# Mutating a nanobody against a HigA antidote protein

The target is a HigA-family addiction module antidote protein from Pseudomonadota, possibly a single domain of it.

Target sequence: MMHNPPHPGELLRDEVIGALDLSVTEAASRLAMSRVALSRVLNGKAGISPDLAVRLEQAGASTARAWLAMQANYDLWCAMQHKQPPVRRLQDATDETGTADAYGHA

Starting nanobody: QVKLEESGGGLVQAGGSLRLSCAASGRTFSIHVMGWFRQTPGKERELVAAIALRLGFIHYADSVKGRFTISRDNAKSTVYLQMNSLKPEDTAVYYCAARVRGELGWYWGPGTQVTVSS

Here is the predicted structure of the unmutated complex.
């Protein structure tokens, strides 16, 4: 069963901004972004971009790689929650006779 | 509801040490930050240290960096403030504080007096 990871924007809101006792307005100012853009991230309406992840590291909040990994884990979980269209394998499987066309002629 | 109880305050000479403890009870599963504020008469409470319970992010006020250490008990909803190299200006009422997911503001303990004599 897939574990339901929190949106990383909610972790930023609750854990970092909350521990610093900052308003959203002040946090946005320090991160060089609009209050509206930050609010969307904090409420889970937008993801943590690579630019924001770099700014968070520069501001002393964890590493950019950690934020991006959390975002990727959340996005992957979301993708796993819905049915994908049928996909075909990108490579041929070897059949029971042990032969396969290695050259893939088109 | 969340309730906070501090202990460990008292009188200590400058250069000495104290360890404050704060135990949380009630809806502790929803707590996401715990920390310590302090207040002197006539001034607003100031944030001293905080620890984010999920990410482990820690913040200290500049005035206490290198002297104070915040920590938590992994098995309990308890945080500690180890105060070393105490100075008379550290004299204050120290309040345990907590942030709860989905609520604004801080929950407060009743406070514990720390007095540092020269």
């Amino acid at each position: 069963m897939m574990h339901n990871p929190p949106h990383p924007g909610e972790l930023l809101r609750d854990e970092v901004i909350g521990a610093l006792d900052l308003s959203v307005t002040e946090a946005a100012s320090r991160l060089a972004m609009s209050r509206v853009a930050l609010s969307r991230v904090l409420n889970g309406k937008a993801g943590i971009s690579p630019d924001l992840a770099v700014r968070l590291e520069q501001a002393g909040a964890s590493t950019a790689r950690a934020w991006l990994a959390m975002q990727a884990n959340y996005d992957l979980w979301c993708a796993m929650q819905h049915k994908q269209p049928p996909v075909r394998r990108l490579q041929d499987a070897t059949d029971e006779t042990g032969t396969a066309d290695a050259y893939g002629h088109a | 509801q969340v309730k906070l109880e501090e202990s460990g305050g008292g009188l200590v000479q400058a250069g000495g040490s104290l360890r404050l403890s704060c135990a949380a009870s009630g809806r502790t599963f929803s707590i996401h930050v715990m920390g310590w504020f302090r207040q002197t008469p006539g001034k607003e409470r100031e944030l001293v240290a905080a620890i984010a319970l999920r990410l482990g992010f820690i913040h200290y006020a500049d005035s206490v960096k290198g002297r104070f250490t915040i920590s938590r008990d992994n098995a309990k909803s308890t945080v500690y403030l180890q105060m070393n190299s105490l100075k008379p200006e550290d004299t204050a009422v120290y309040y345990c504080a907590a942030r709860v997911r989905g609520e604004l503001g801080w929950y407060w303990g009743p406070g514990t007096q720390v007095t540092v004599s020269s």

Nothing here has been made or measured: all structures and binding effects are predictions. Residues are numbered sequentially along each chain, not by an antibody scheme.

The binder sits on a largely helical surface. Its CDR2 loop wraps around target E15 and covers a hydrophobic patch that includes V16, A19, L20 and W67. CDR1 meets target D14 and A19, while CDR3 reaches the acidic D14 and D21. Each mutant is compared with the parent sequence, the best design so far.

## 1. A52L, F57W, H59E

In CDR2, A52 rests against target E15, F57 against V16, A19, L20 and A61, and H59 against L20. Predicted binding is far weaker. No reliable pose emerges, perhaps because of added bulk or a charge beside hydrophobic L20.

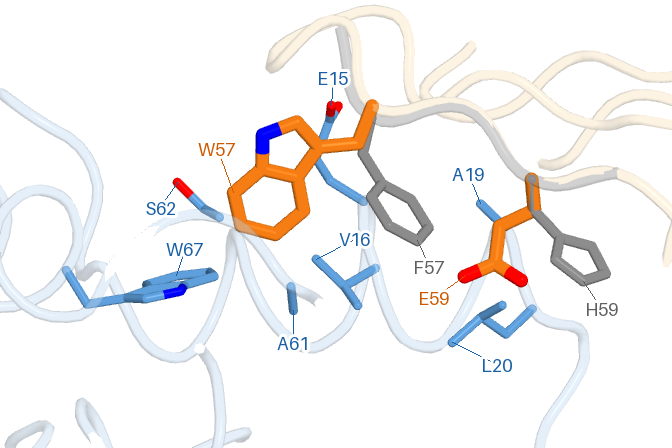
F57W and H59E overlaid on the parent's pose near target V16, A19 and L20, with old side chains gray, new ones orange and target residues blue. Each close-up shows one of several predicted models, with close polar atoms joined by dashes; the text counts only contacts that most of the models share.

## 2. A50P, A52F, L53G

Binder A50 touches target A19, A52 touches E15, and the L53 backbone hydrogen-bonds to E15. Predicted affinity decreases sharply. The binding mode becomes uncertain: proline and glycine may distort CDR2, and phenylalanine may not fit.

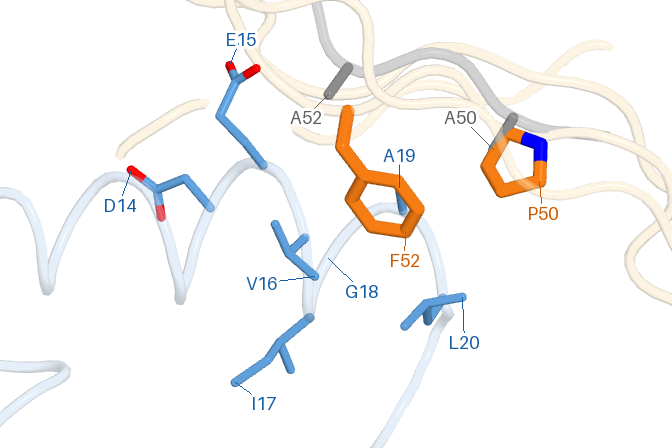
A50P and A52F overlaid on the parent's pose near target E15 and A19.

## 3. V33D, A52R, F57W

V33 in CDR1 contacts target A19, while binder A52 lies against E15 and F57 covers the hydrophobic patch. The mutant's predicted binding is much weaker. It finds no dependable pose. Arginine could complement E15 but may lack room, and burying aspartate against A19 would be costly.

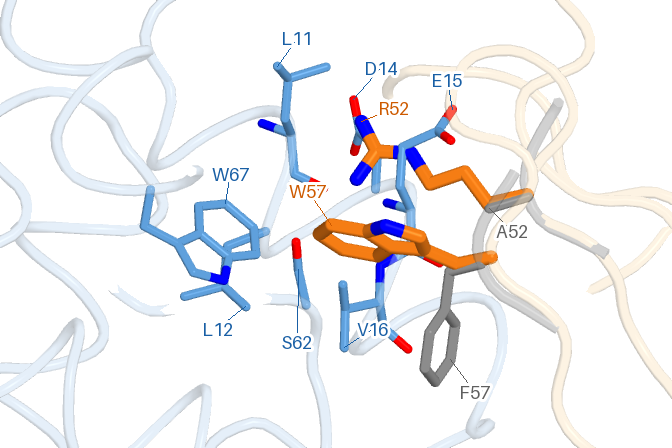
A52R and F57W overlaid on the parent's pose near target E15 and V16.

## 4. M34T

M34 in CDR1 makes no lasting target contact. Predicted affinity is essentially unchanged. Threonine makes none either, consistent with a side chain facing away from the interface.

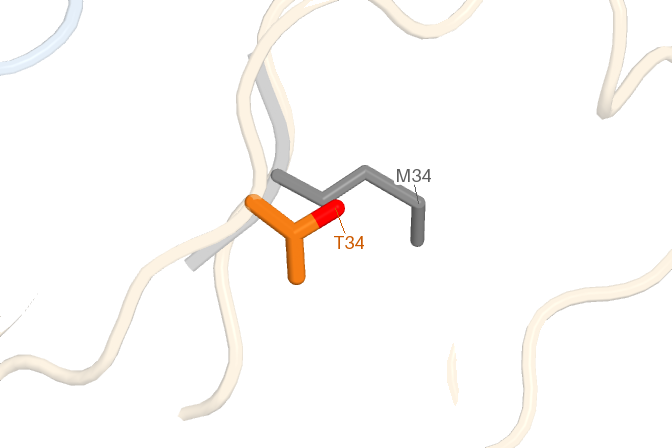
M34T, with no target residue close enough to draw.

## 5. F57W, R99N

Binder F57 covers the hydrophobic patch, and R99 in CDR3 hydrogen-bonds to target G18's backbone and forms a salt bridge with D21. Predicted affinity falls steeply. The pose is unresolved, and short, neutral asparagine cannot replace a salt bridge. F57W appears in three such mutants but never alone, so its role remains uncertain.

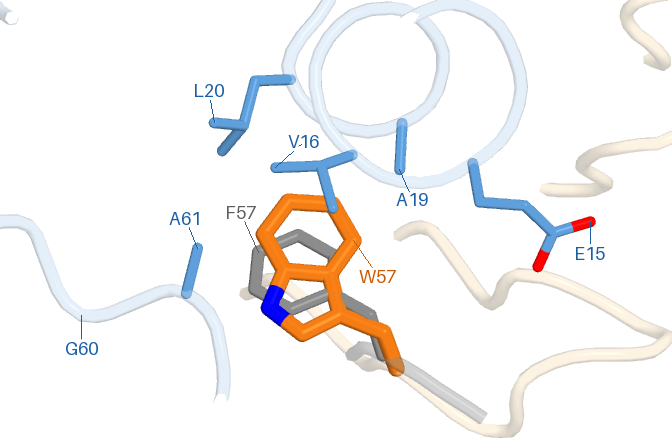
F57W overlaid on the parent's pose near target V16, A19, L20 and A61.

## 6. L53D

Binder L53 engages target E15 through a backbone hydrogen bond. Predicted binding is stronger, and L53D enters the parent sequence. The aspartate sits near the like-charged E15, so the contacts do not explain the gain.

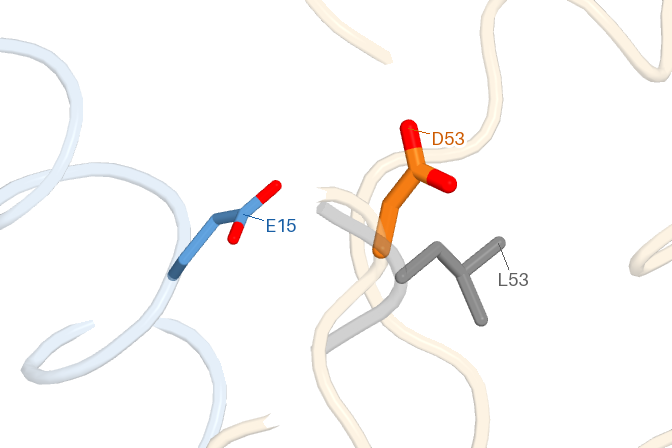
L53D beside target E15.

## 7. V33A, D53L

Binder V33 touches target A19, and D53 lies near E15. There is a large decrease in predicted affinity, with no trustworthy pose. This is simply the starting design plus V33A, so the lost pose suggests that valine's two extra carbons help seat the binder.

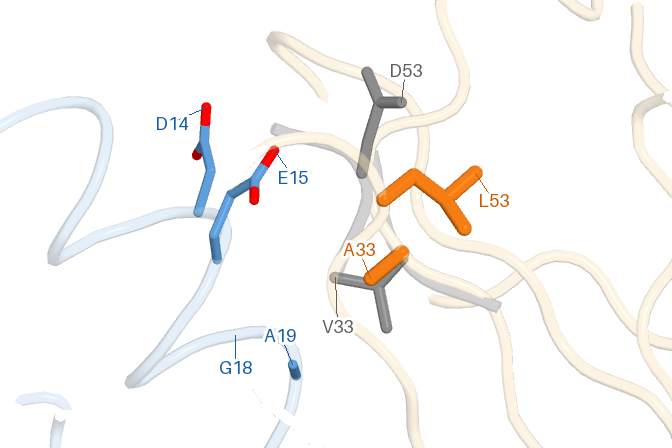
V33A and D53L near target E15 and A19.

## 8. H32R, R54K, R101D

Binder H32 touches target D14 and hydrogen-bonds to its backbone. R54 contacts P6, L11 and E15, and R101 forms salt bridges with D14 and E15. Predicted binding stays about the same.

R32 still touches D14, K54 keeps L11 and E15, and binder R99 loses its hydrogen bond to G18. D101 puts a like charge near D14, so either those salt bridges matter little or the other mutations compensate.

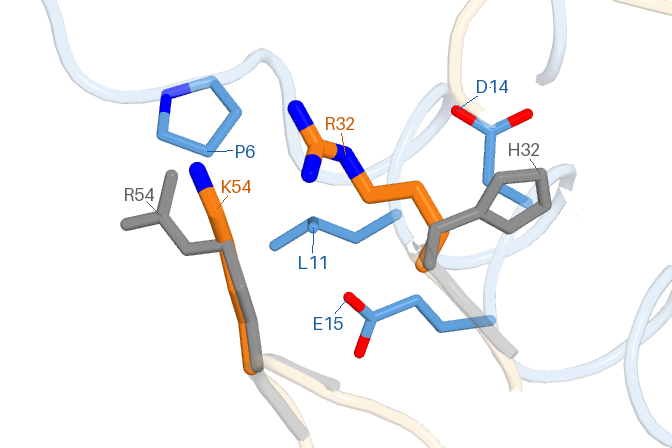
H32R and R54K near target P6, L11, D14 and E15.

## 9. G56N, W106N

G56 in CDR2 only grazes target E15, whereas W106 in CDR3 rests on D21 and hydrogen-bonds to it. Predicted binding weakens greatly. Neither asparagine holds a stable contact. Losing the tryptophan ring is a plausible cause, though replacing glycine could also strain CDR2.

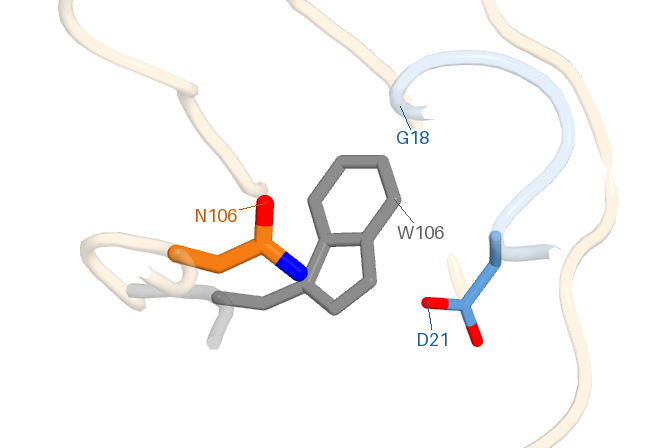
W106N near target G18 and D21.

## 10. V33I, F57N

Binder V33 meets target A19, and F57 spans V16, A19, L20 and A61. Predicted affinity decreases substantially. No clear pose remains. A small polar asparagine probably covers this patch poorly, and isoleucine may add crowding.

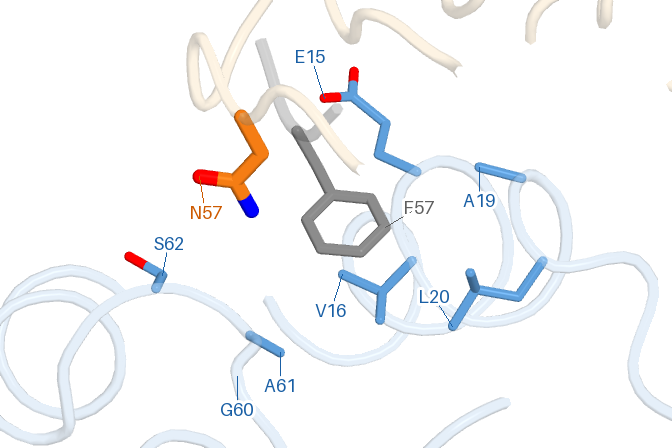
F57N near target V16, A19, L20 and A61.

## 11. A50L, H59I, R99Q

Binder A50 contacts target A19, H59 contacts L20, and R99 engages G18 and D21. The prediction is much weaker binding, without a settled pose. Leucine may overfill alanine's space, and glutamine removes the charge that pairs with D21.

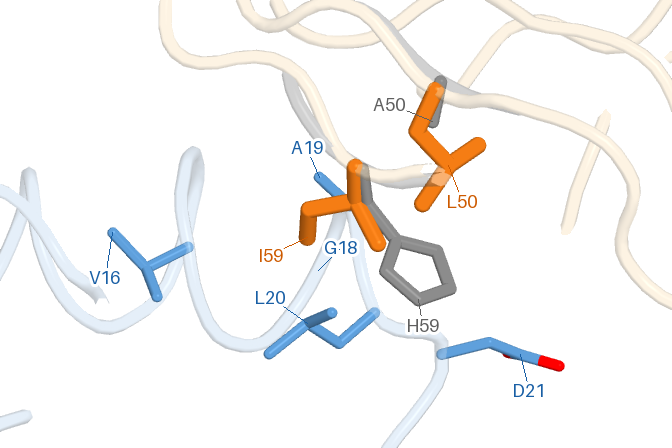
A50L and H59I overlaid on the parent's pose near target A19 and L20.

## 12. R54I

Binder R54 lies against target P6, L11 and E15, with its backbone hydrogen-bonded to E15. Predicted affinity holds steady, and the parent sequence stays.

Isoleucine loses P6 but keeps the rest. Binder D53 gains a backbone hydrogen bond to E15, while R99 loses its bond to G18. Position 54 apparently needs no positive charge.

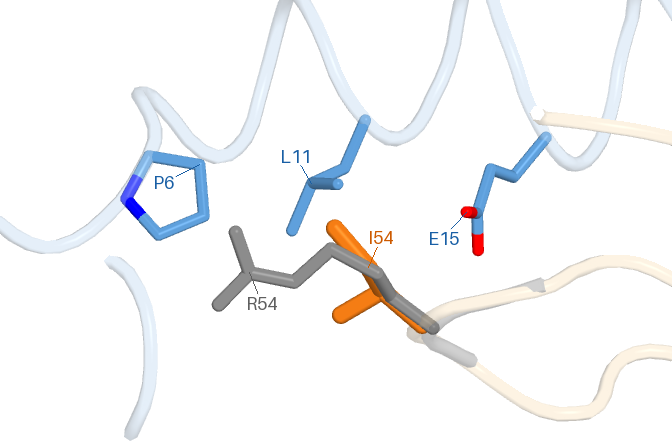
R54I near target P6, L11 and E15.

## 13. R54I, R101G

Binder R54 again starts against target P6, L11 and E15, while R101 pairs with D14 and E15. Predicted affinity increases, and both mutations are carried forward.

I54 contacts the same residues as in mutant 12, and G101 only brushes D14. Binder H32 shifts its hydrogen bond from D14 to E15, V33 gains contact with E15, and R99 loses its bond to G18. Since R54I alone is neutral, R101G likely tips the balance in this background, perhaps by letting CDR1 settle closer to E15.

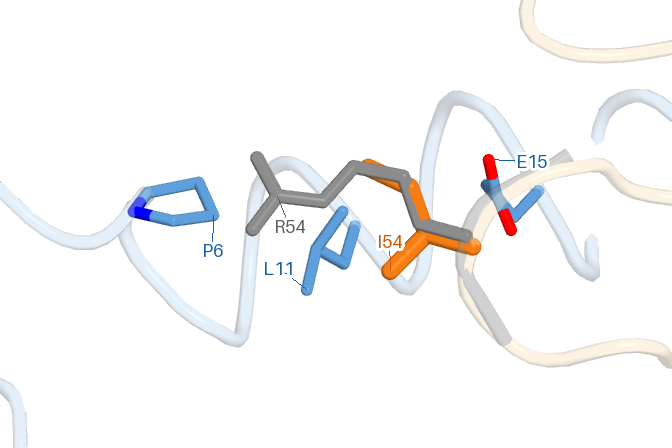
R54I beside target P6, L11 and E15.

## 14. V33L, G102Y, W106L

Binder V33 now touches target E15 and A19, G102's backbone hydrogen-bonds to D14, and W106 holds D21. Predicted binding is considerably weaker. The pose is undetermined. Leucine cannot supply tryptophan's side-chain hydrogen bond, and the two larger residues may clash.

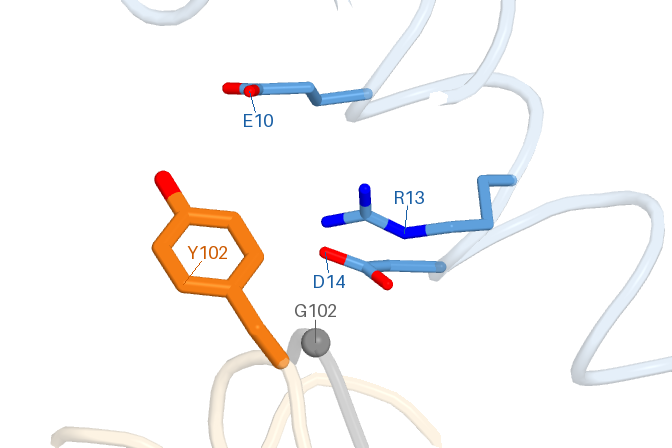
G102Y overlaid on the parent's pose near target E10, R13 and D14.

## 15. V33Y, G102A

Binder V33 sits against target E15 and A19, and G102 bonds to D14 through its backbone. Predicted affinity drops heavily, leaving no credible pose. Tyrosine may be too large here, or CDR3 may need glycine's flexibility.

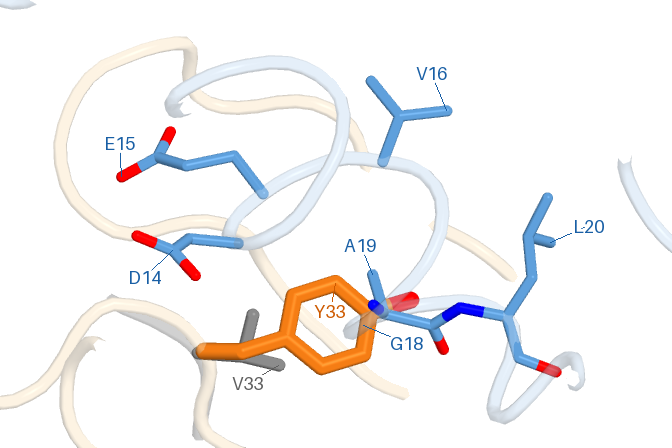
V33Y overlaid on the parent's pose near target E15 and A19.

## 16. H32A, A52S, G101R

Binder H32 touches target D14 and E15 and hydrogen-bonds to the latter. A52 rests on E15, and G101 grazes D14. Stronger binding is predicted, and all three mutations are kept.

S52 adds a hydrogen bond to E15, and the restored R101 forms a salt bridge with it. A32 touches only D14, and I54 no longer packs against E15. Serine offers a hydroxyl with little added bulk, and trimming H32 may make room for arginine, but no mutation can be credited alone.

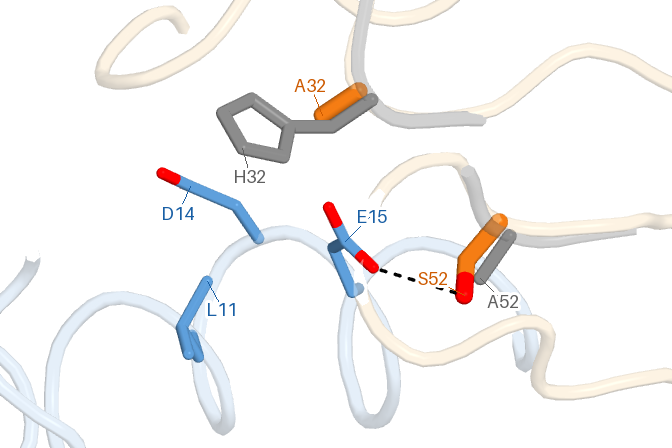
H32A and A52S near target L11, D14 and E15.

## What the target wants

Mutant 16 is the best design overall. It differs from the start by H32A, A52S, L53D and R54I, and its predicted binding is far stronger, with a confidently modelled interface.

Final sequence: QVKLEESGGGLVQAGGSLRLSCAASGRTFSIAVMGWFRQTPGKERELVAAISDILGFIHYADSVKGRFTISRDNAKSTVYLQMNSLKPEDTAVYYCAARVRGELGWYWGPGTQVTVSS

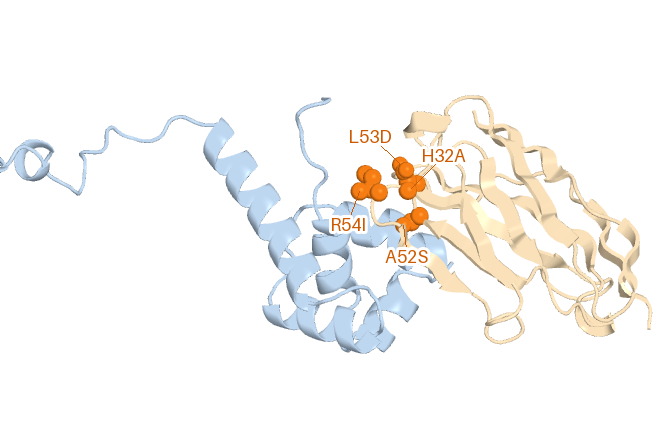
The final complex, with the target pale blue, the binder pale orange and side chains that differ from the start as orange spheres.

The predictions favor surrounding target E15 with hydrogen-bond donors: the binder backbone at 53 to 55, a small serine at 52 and, in this final context, arginine at 101. Aspartate is preferred over leucine at 53 for unclear reasons, while 54 accepts either a basic or a hydrophobic side chain.

The target's hydrophobic surface suits binder L55 against L11, W67 and M70, and F57 across V16, A19, L20 and A61. Compact V33 and A50 meet target A19, while L47 and H59 meet L20. At the edges, the predictions favor keeping binder R99 and W106 on target D21, and G102 beside D14.

Changes to avoid include bulky residues at binder 50 or 52, resizing V33, and replacing F57, R99, G102 or W106. These all come from combined mutants, so they are cautions rather than firm rules for single positions.